Scientist: The target is a CheW-like domain-containing protein from unclassified candidate division Zixibacteria: MKQYLCFKVRGHLLGIDISNVIEIMKPESNRLSSLTSESGTFEFQGRTLTAIHLGDVLLGEQVKYDTSNRVLISRLGDLKAGLIVDSAEEILRITDEKINPPDSASTPLNREFLEGYIALEERNIYLVSTEKLQNLVRVS

The starting binder is this nanobody, numbered sequentially rather than by an antibody scheme: EVQLQASGGGLVQAGGSLRLSCAASRSISDIARTGWYRQAPGKQRELVASIAINGYTSYPDSVKGRFAISRDNAENTVYLQMNSLKPEDTAVYYCNTEDLDGEDFWGQGTQVTVSS

This is the structural model for those sequences.
């Protein structure tokens, strides 16, 4: 059984393998440094982490960072980063659902950073690739 | 809104075991973090076990190897198995759940008393 944390970016429903999600943070948490929509890094637990603004990465849309956003502290391969998303929605548990290749998706999302999608009756859930997102962390 | 009910406390001799339960009023599958805390008289409340959203468990050194937290989503219940209990484990034990929006919910405490 695979589990995904579902979240939204500019109205699009996305998923990340929950095994790679360490913590979900509010932007006003005193455990985070001050973040803006333009921040490339932030401080978490005494370490500097890359801020990956998924609206920019997936859609080219710079989104304002406010108290409604969430920061997903995530493992991307051997690295850690904060993924800036619009909201955390639910935990999707799949056993037999087919993960479709990203090339077959009809979506405005940048497929470079997707590992696939799950087609459900009323919606598609686009799965981000932690391996591909890791490449964004290595550029400092 | 999640409502929590903790149970399973009681009196036990040193070296003994207890299993605490914390039942939630709704599915715990949408819960970002669950933990057990304890508070002894005159002391601050302290975390003794947690389960993160990815299922990773964490314990302070004072209980590591003796306490085990687990979650049963089908029964909406979180457990704390406490082994090799010591008199210093005497406290009121509380369960806590944080949802995906970051809202905290607390259960009523259950008394654990460990006699020598």
């Amino acid at each position: 059984m695979k589990q995904y944390l579902c979240f939204k970016v500019r109205g699009h429903l996305l998923g990340i393998d929950i095994s790679n999600v360490i913590e979900i943070m509010k932007p006003e948490s005193n455990r985070l440094s001050s973040l803006t929509s333009e921040s490339g890094t932030f401080e978490f637990q005494g370490r500097t982490l890359t801020a990956i603004h998924l609206g920019d990465v997936l859609l080219g849309e710079q989104v304002k960072y406010d108290t409604s956003n969430r920061v997903l502290i995530s493992r991307l391969g051997d690295l850690k980063a904060g993924l800036i998303v619009d909201s955390a929605e639910e935990i999707l548990r799949i056993t037999d659902e087919k993960i479709n290749p990203p090339d077959s998706a009809s979506t405005p999302l940048n497929r470079e950073f997707l590992e696939g999608y799950i087609a459900l009756e009323e919606r598609n859930i686009y799965l981000v690739s932690t391996e591909k997102l890791q490449n964004l962390v290595r550029v400092s | 809104e999640v409502q929590l009910q903790a149970s399973g406390g009681g009196l036990v001799q040193a070296g003994g075991s207890l299993r605490l339960s914390c039942a939630a009023s709704r599915s715990i599958s949408d819960i970002a973090r669950t933990g057990w805390y304890r508070q002894a008289p005159g002391k601050q409340r302290e975390l003794v076990a947690s389960i993160a959203i990815n299922g990773y468990t964490s314990y302070p050194d004072s209980v590591k190897g003796r306490f085990a937290i687990s979650r049963d989503n089908a029964e909406n219940t979180v457990y704390l198995q406490m082994n090799s209990l010591k008199p210093e484990d005497t406290a009121v034990y509380y369960c806590n759940t944080e949802d995906l929006d970051g809202e905290d919910f607390w259960g009523q405490g259950t008394q654990v008393t460990v006699s020598s």

Colleague: Every structure and effect on binding here is computed by a prediction model, not measured.

Scientist: The first step puts I53V and D104E into the binder. Do they improve or worsen binding?

Colleague: They worsen it, by prediction. Binder I53, in CDR2, rests on a hydrophobic patch of target I18, V21 and I91, while binder D104, in CDR3, has no lasting contact. Valine is a carbon smaller and glutamate a carbon longer, but the variant has no reliable placement to show which matters.

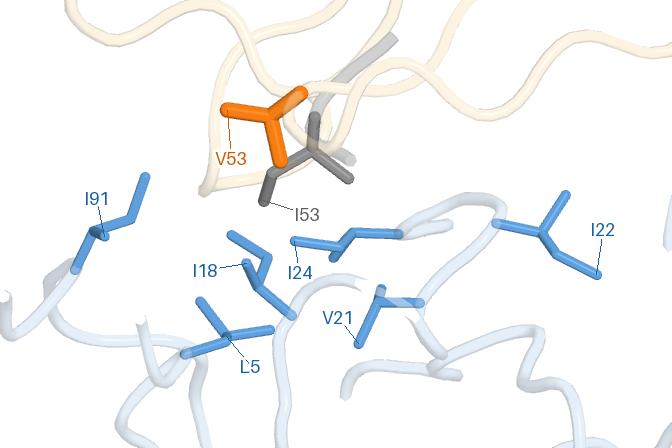
Binder I53V, with the old side chain gray, the new one orange, and target residues including I18, V21 and I91 blue. Dashes in these pictures mark polar contacts in a single prediction; the text follows the consensus of the predictions, so the two can differ.

Scientist: Does L100F with D101E reduce the binder's affinity?

Colleague: Yes, predicted affinity drops. In CDR3, binder L100 lies against target E90, and the backbone of binder D101 hydrogen-bonds to target R70. Both replacements are larger and may crowd the loop, though no dependable bound structure emerges to confirm that.

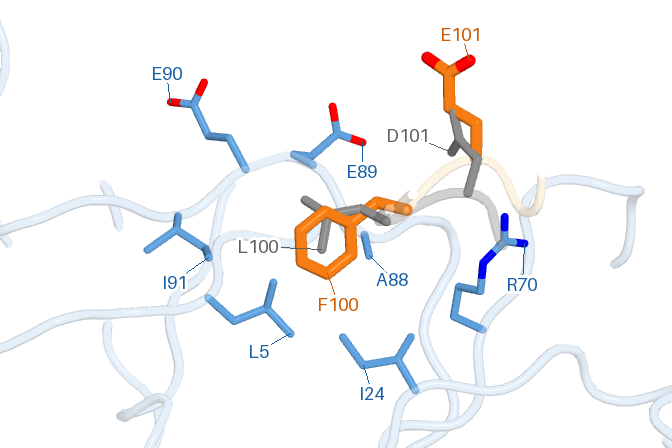
Binder L100F and D101E near target R70, A88 and E90.

Scientist: Is the A52F and I53T variant an improvement or a regression?

Colleague: A predicted regression, with the docking uncertain. Binder A52 only grazes target I22, and phenylalanine needs much more room. Threonine at 53 brings a hydroxyl to the hydrophobic patch. Either could be responsible.

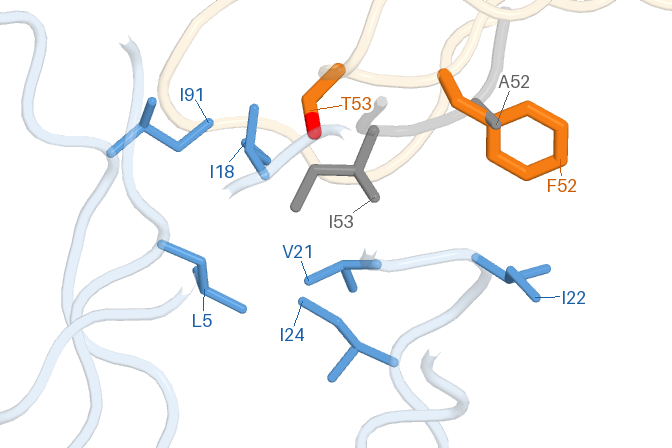
Binder A52F and I53T, overlaid on the earlier design's pose, near target I18, V21, I22 and I91.

Scientist: Is the binder stronger or weaker with I53L and E98T?

Colleague: Weaker, the model says, and it cannot place the variant with confidence. Leucine stays hydrophobic but branches differently, which might fit the patch less well. Binder E98 has no consistent target partner here, so contacts don't explain what losing its charge does.

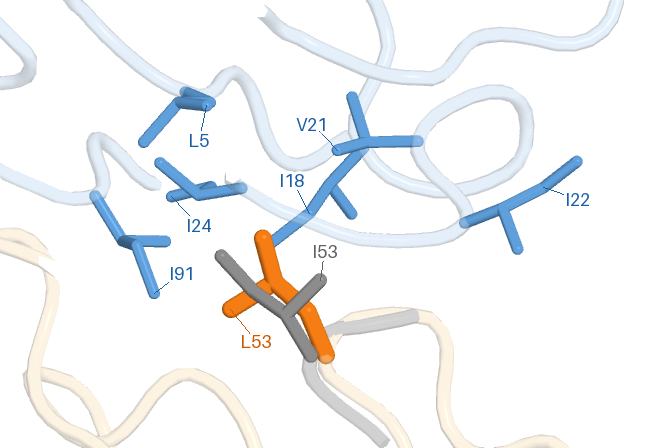
Binder I53L beside target I18, V21 and I91.

Scientist: How's binding affected by R33Y and N54L?

Colleague: Negatively, in the prediction. Binder R33, in CDR1, forms a salt bridge with target E23. Binder N54 sits against target S19 and V21 and hydrogen-bonds to the V21 backbone. Tyrosine lacks the charge and leucine the amide, and the pair yields no trustworthy complex.

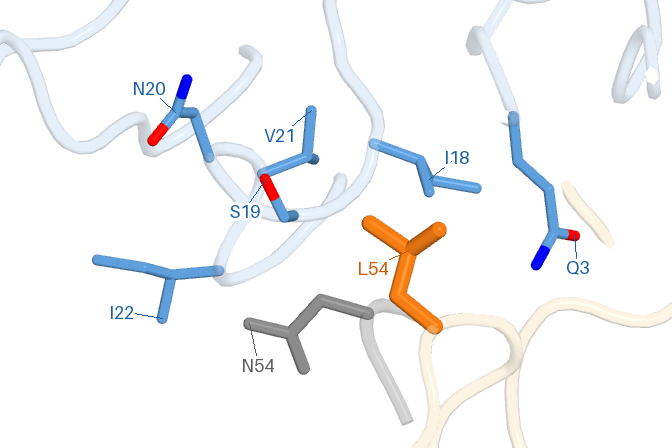
Binder N54L, overlaid on the earlier design's pose, near target S19 and V21.

Scientist: Can you tell me whether L100H with G102W improves or worsens binding?

Colleague: It worsens modelled binding, so the starting design is still the baseline. Histidine makes the binder's contact at target E90 more polar, and tryptophan replaces a flexible glycine that just brushes target K26. Either might disturb CDR3, but the variant's position is unresolved.

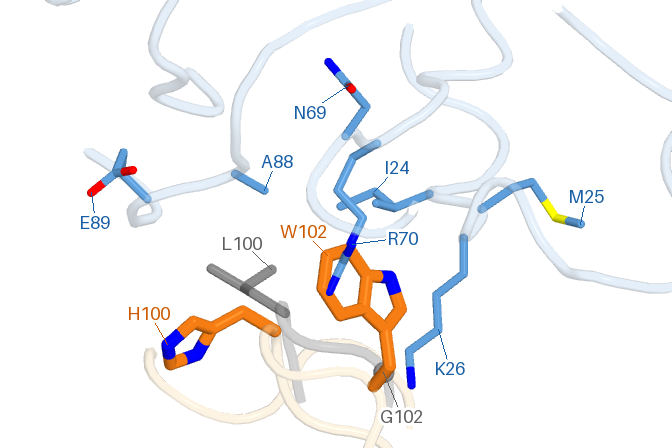
Binder L100H and G102W, overlaid on the earlier design's pose, near target K26, R70 and A88.

Scientist: Do N54G and D101S reduce affinity?

Colleague: No, they raise predicted affinity, and both enter the baseline. Binder G54 gives up asparagine's hydrogen bond and only skims target I18 and V21. Binder S101 keeps the backbone bond to target R70. Elsewhere, binder Y56 settles against target I22, and binder L100 against target A88. Smaller residues may let their neighbours seat better, though neither mutation can take sole credit.

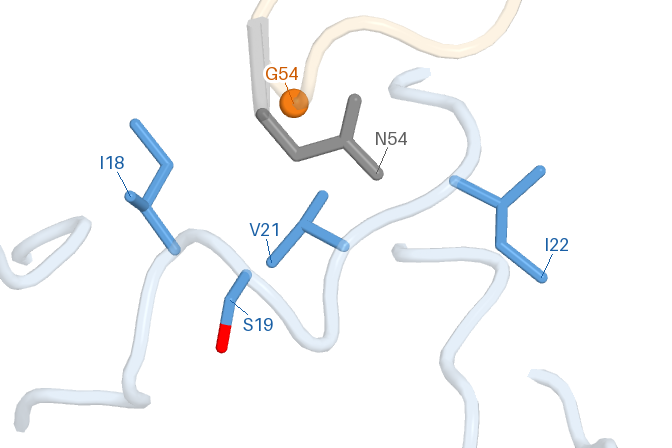
Binder N54G beside target I18, S19, V21 and I22.

Scientist: Is adding D30Q and L100W an improvement or a regression over that baseline?

Colleague: A large predicted regression, leaving no credible binding geometry. Binder D30 touches target I91 and pairs with target R93, a salt bridge glutamine cannot make. Binder L100 nestles among target L5, A88 and E90, where tryptophan may be too bulky.

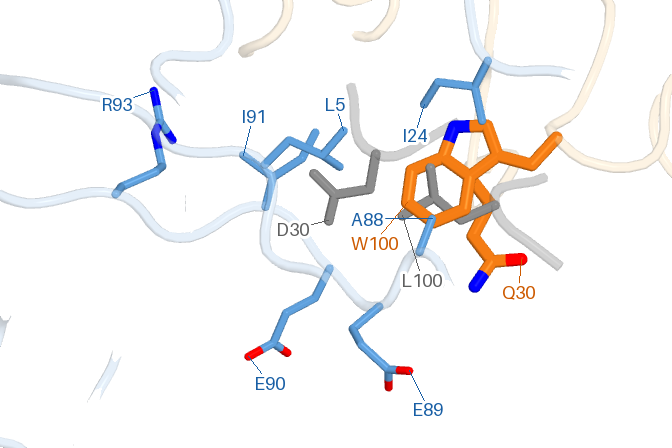
Binder D30Q and L100W near target L5, A88, E90, I91 and R93.

Scientist: Is the S29Q and Y56R variant a stronger or weaker binder?

Colleague: Weaker, as computed. Binder S29 hydrogen-bonds to target R93, whereas glutamine makes only glancing contact. Arginine at binder 56 leaves target I22 to lean on and hydrogen-bond to target Q45, near the like charge of target K80. Those costs may outweigh its new bond and the added contact of binder A52 with target E23.

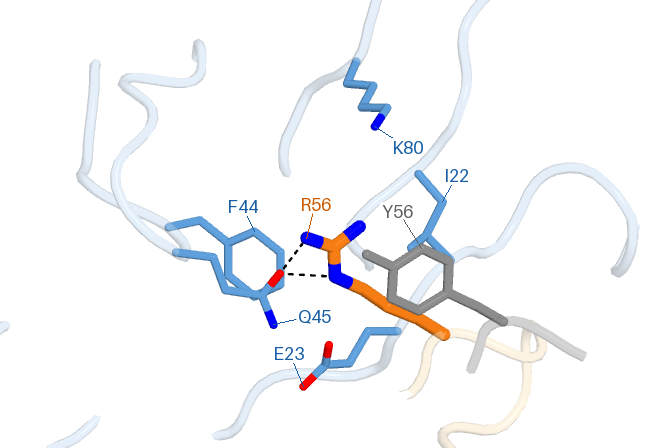
Binder Y56R near target I22, Q45 and K80.

Scientist: How's binding affected by D30N alone?

Colleague: Positively, by prediction, so it is carried forward. Binder residue 30 trades its salt bridge with target R93 for contact with target E90 and a hydrogen bond to the target I91 backbone. A neutral amide plausibly sits more easily beside that glutamate. Binder E98 gains a salt bridge, and binder G102 a backbone hydrogen bond, both with target K26. Binder S29 and A32 lose their contacts with target R93 and I24, but binder R33 escapes the nearby like charge of target R31.

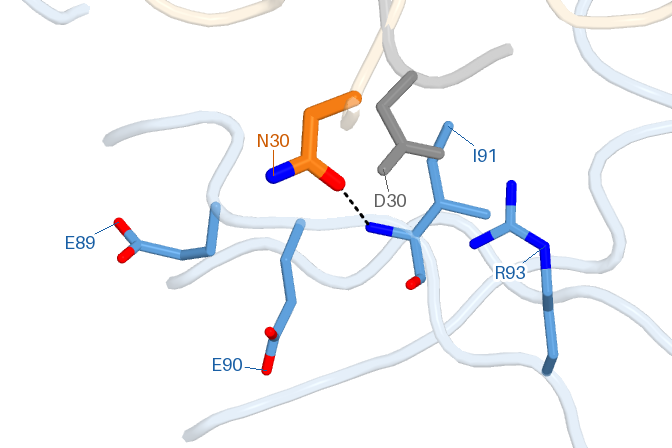
Binder D30N beside target E89, E90, I91 and R93.

Scientist: Do E98V and L100Y improve or worsen binding?

Colleague: They worsen it sharply in the model, which finds no convincing complex. Valine cannot keep the salt bridge to target K26, and tyrosine puts a large ring where leucine fits against target L5, A88 and E90. This step doesn't separate the two.

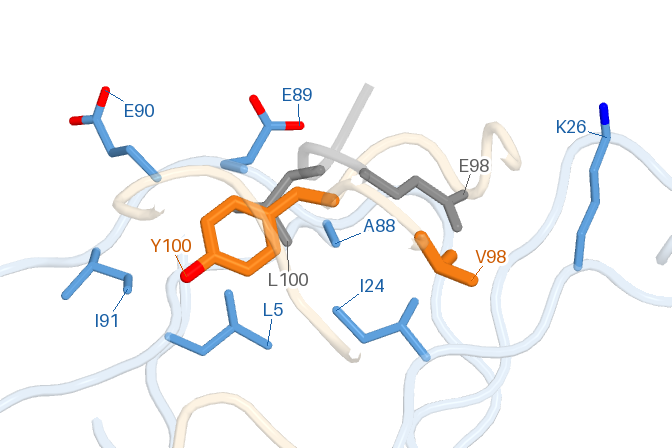
Binder E98V and L100Y near target L5, K26, A88 and E90.

Scientist: Does I53V with S58N reduce affinity?

Colleague: No, expected affinity rises, and this becomes the baseline. Binder V53 holds target I18, V21 and I91 while dropping isoleucine's reach to L5 and I24. Binder residue 58 hardly meets target Q45 before or after, so contacts don't readily explain the gain. I53V was also in the unfavorable first step, which suggests that the background or the accompanying mutation matters.

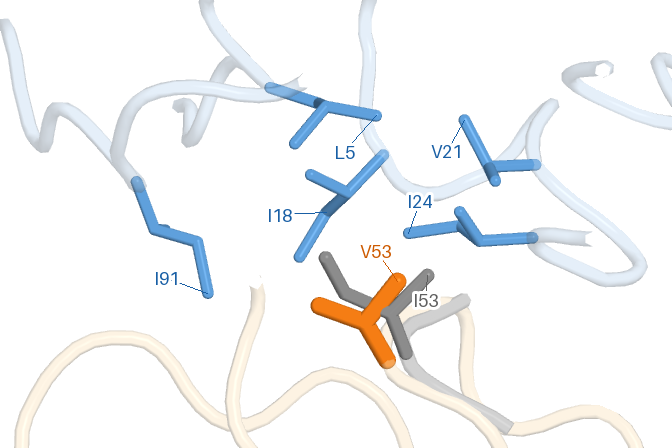
Binder I53V among target L5, I18, V21, I24 and I91.

Scientist: Is the reversion G54N an improvement or a regression?

Colleague: A large regression in predicted binding. Binder N54 lies against target S19 and V21 and hydrogen-bonds to both backbones. But binder Y56 loses its own bond to the target S19 backbone and its contact with V21. The two seem to compete for one stretch of target, so glycine probably helps by leaving room.

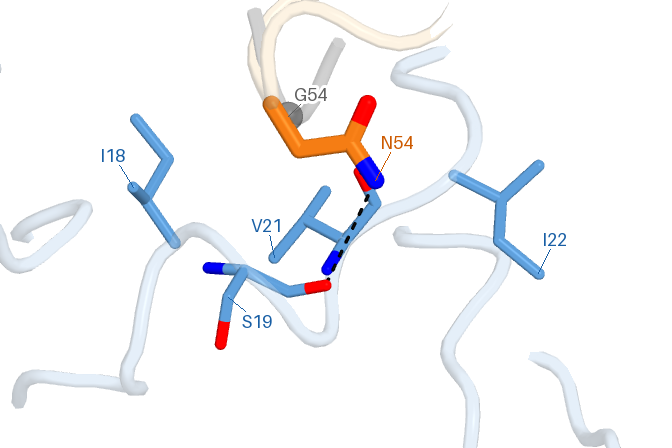
Binder G54N beside target S19 and V21.

Scientist: Is the binder stronger or weaker with G54K and N58A?

Colleague: Much weaker, by prediction, with no settled orientation. Binder G54 sits just off target I18, S19 and V21, and a long, charged lysine could intrude there. Alanine replaces a residue in only faint contact with target Q45, though it may still contribute.

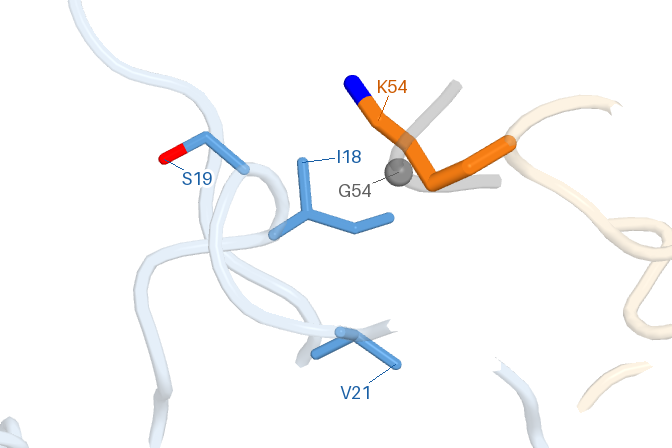
Binder G54K near target I18, S19 and V21.

Scientist: How's binding affected by L100N?

Colleague: Very negatively in the model, which can no longer dock the binder reliably. Asparagine is near leucine's size but polar, and it is the only change. The binder's contact with target L5, A88 and E90 therefore seems to need a hydrophobic side chain.

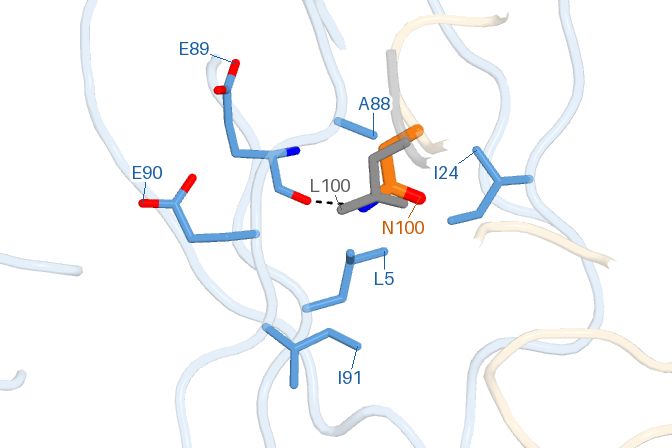
Binder L100N beside target L5, A88 and E90.

Scientist: Can you tell me whether S29A with D104E improves or worsens binding?

Colleague: Neither; the prediction looks neutral, and the baseline stays. Neither binder position engages the target consistently, before or after. Binder Y56 picks up some packing against target S19, without evident benefit.

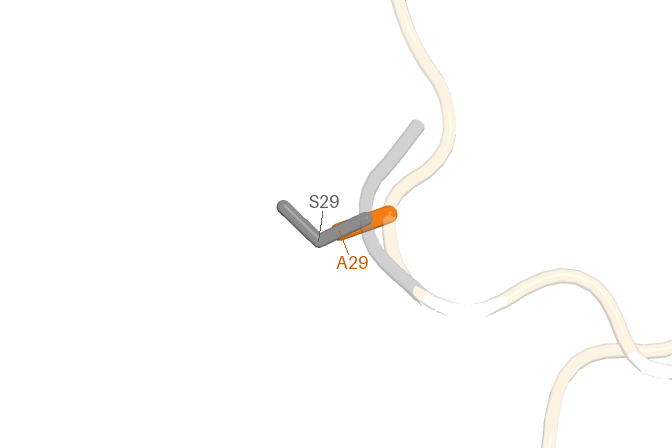
Binder S29A, with no target residue close enough to draw.

Scientist: Does S29A with A52G reduce affinity?

Colleague: No, computed affinity is about the same, so neither is kept. Binder residue 29 is again uninvolved, and glycine at 52 loses only marginal contact with target I22 and E23. That alanine methyl appears to add little.

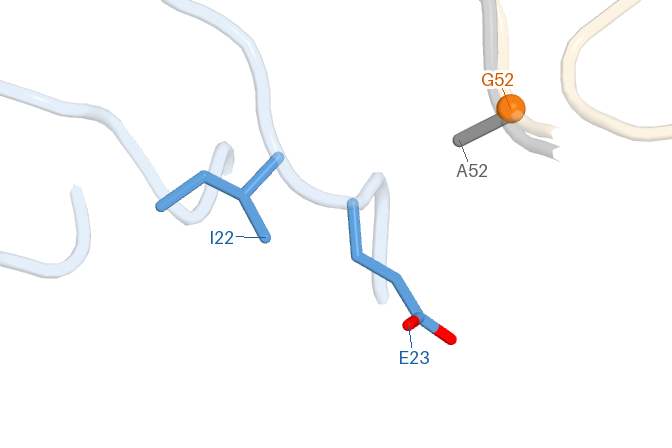
Binder A52G near target I22 and E23.

Scientist: Is the Y56L and G102Y variant an improvement or a regression?

Colleague: A large predicted regression, with no dependable placement. Binder Y56 rests on target V21 and I22 and hydrogen-bonds to target R75 and the S19 backbone. Leucine offers neither its ring nor its hydroxyl. Tyrosine at 102 may also crowd a spot where glycine lightly meets target K26 and R70.

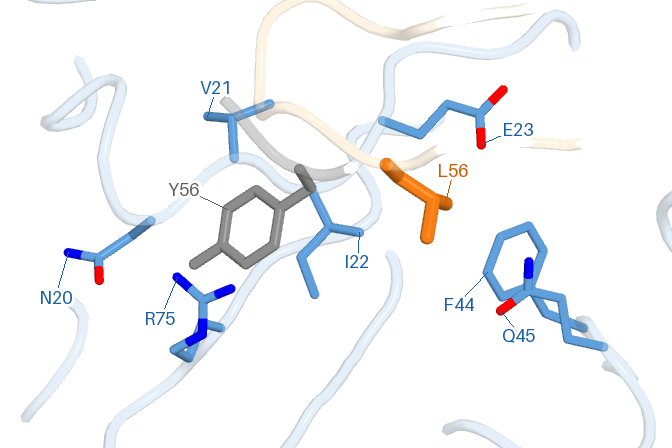
Binder Y56L near target V21, I22 and R75.

Scientist: Which design is best overall?

Colleague: The one carrying D30N, I53V, N54G, S58N and D101S. It is predicted to bind far better than the start, with moderate confidence in its interface: EVQLQASGGGLVQAGGSLRLSCAASRSISNIARTGWYRQAPGKQRELVASIAVGGYTNYPDSVKGRFAISRDNAENTVYLQMNSLKPEDTAVYYCNTEDLSGEDFWGQGTQVTVSS

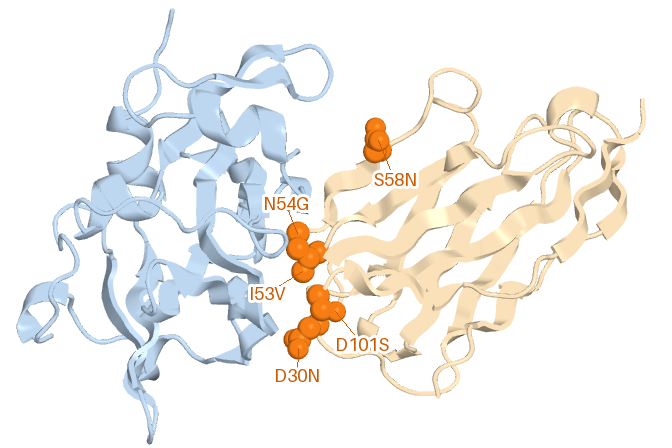
The final complex, with the target pale blue, the binder pale orange and side chains that differ from the start as orange spheres.

Scientist: What does this target want from a binder?

Colleague: The predictions favor modest aliphatic side chains at two sites: binder V53 on target I18, V21 and I91, and binder L100 on target L5, A88 and E90. They favor tyrosine at binder 56, covering target V21 and I22 and bonding to S19 and R75, with glycine at binder 54 apparently making room. Polar contacts complete the interface: neutral binder N30 beside target E90 and the I91 backbone, positive binder R33 with target E23, and the binder S101 backbone with target R70.

They most clearly disfavor asparagine at binder 54 or 100, each tested alone. Rings at binder 100 or 102, other large residues at 54, and replacing R33 or Y56 also look unfavorable, though that evidence comes only from paired mutations.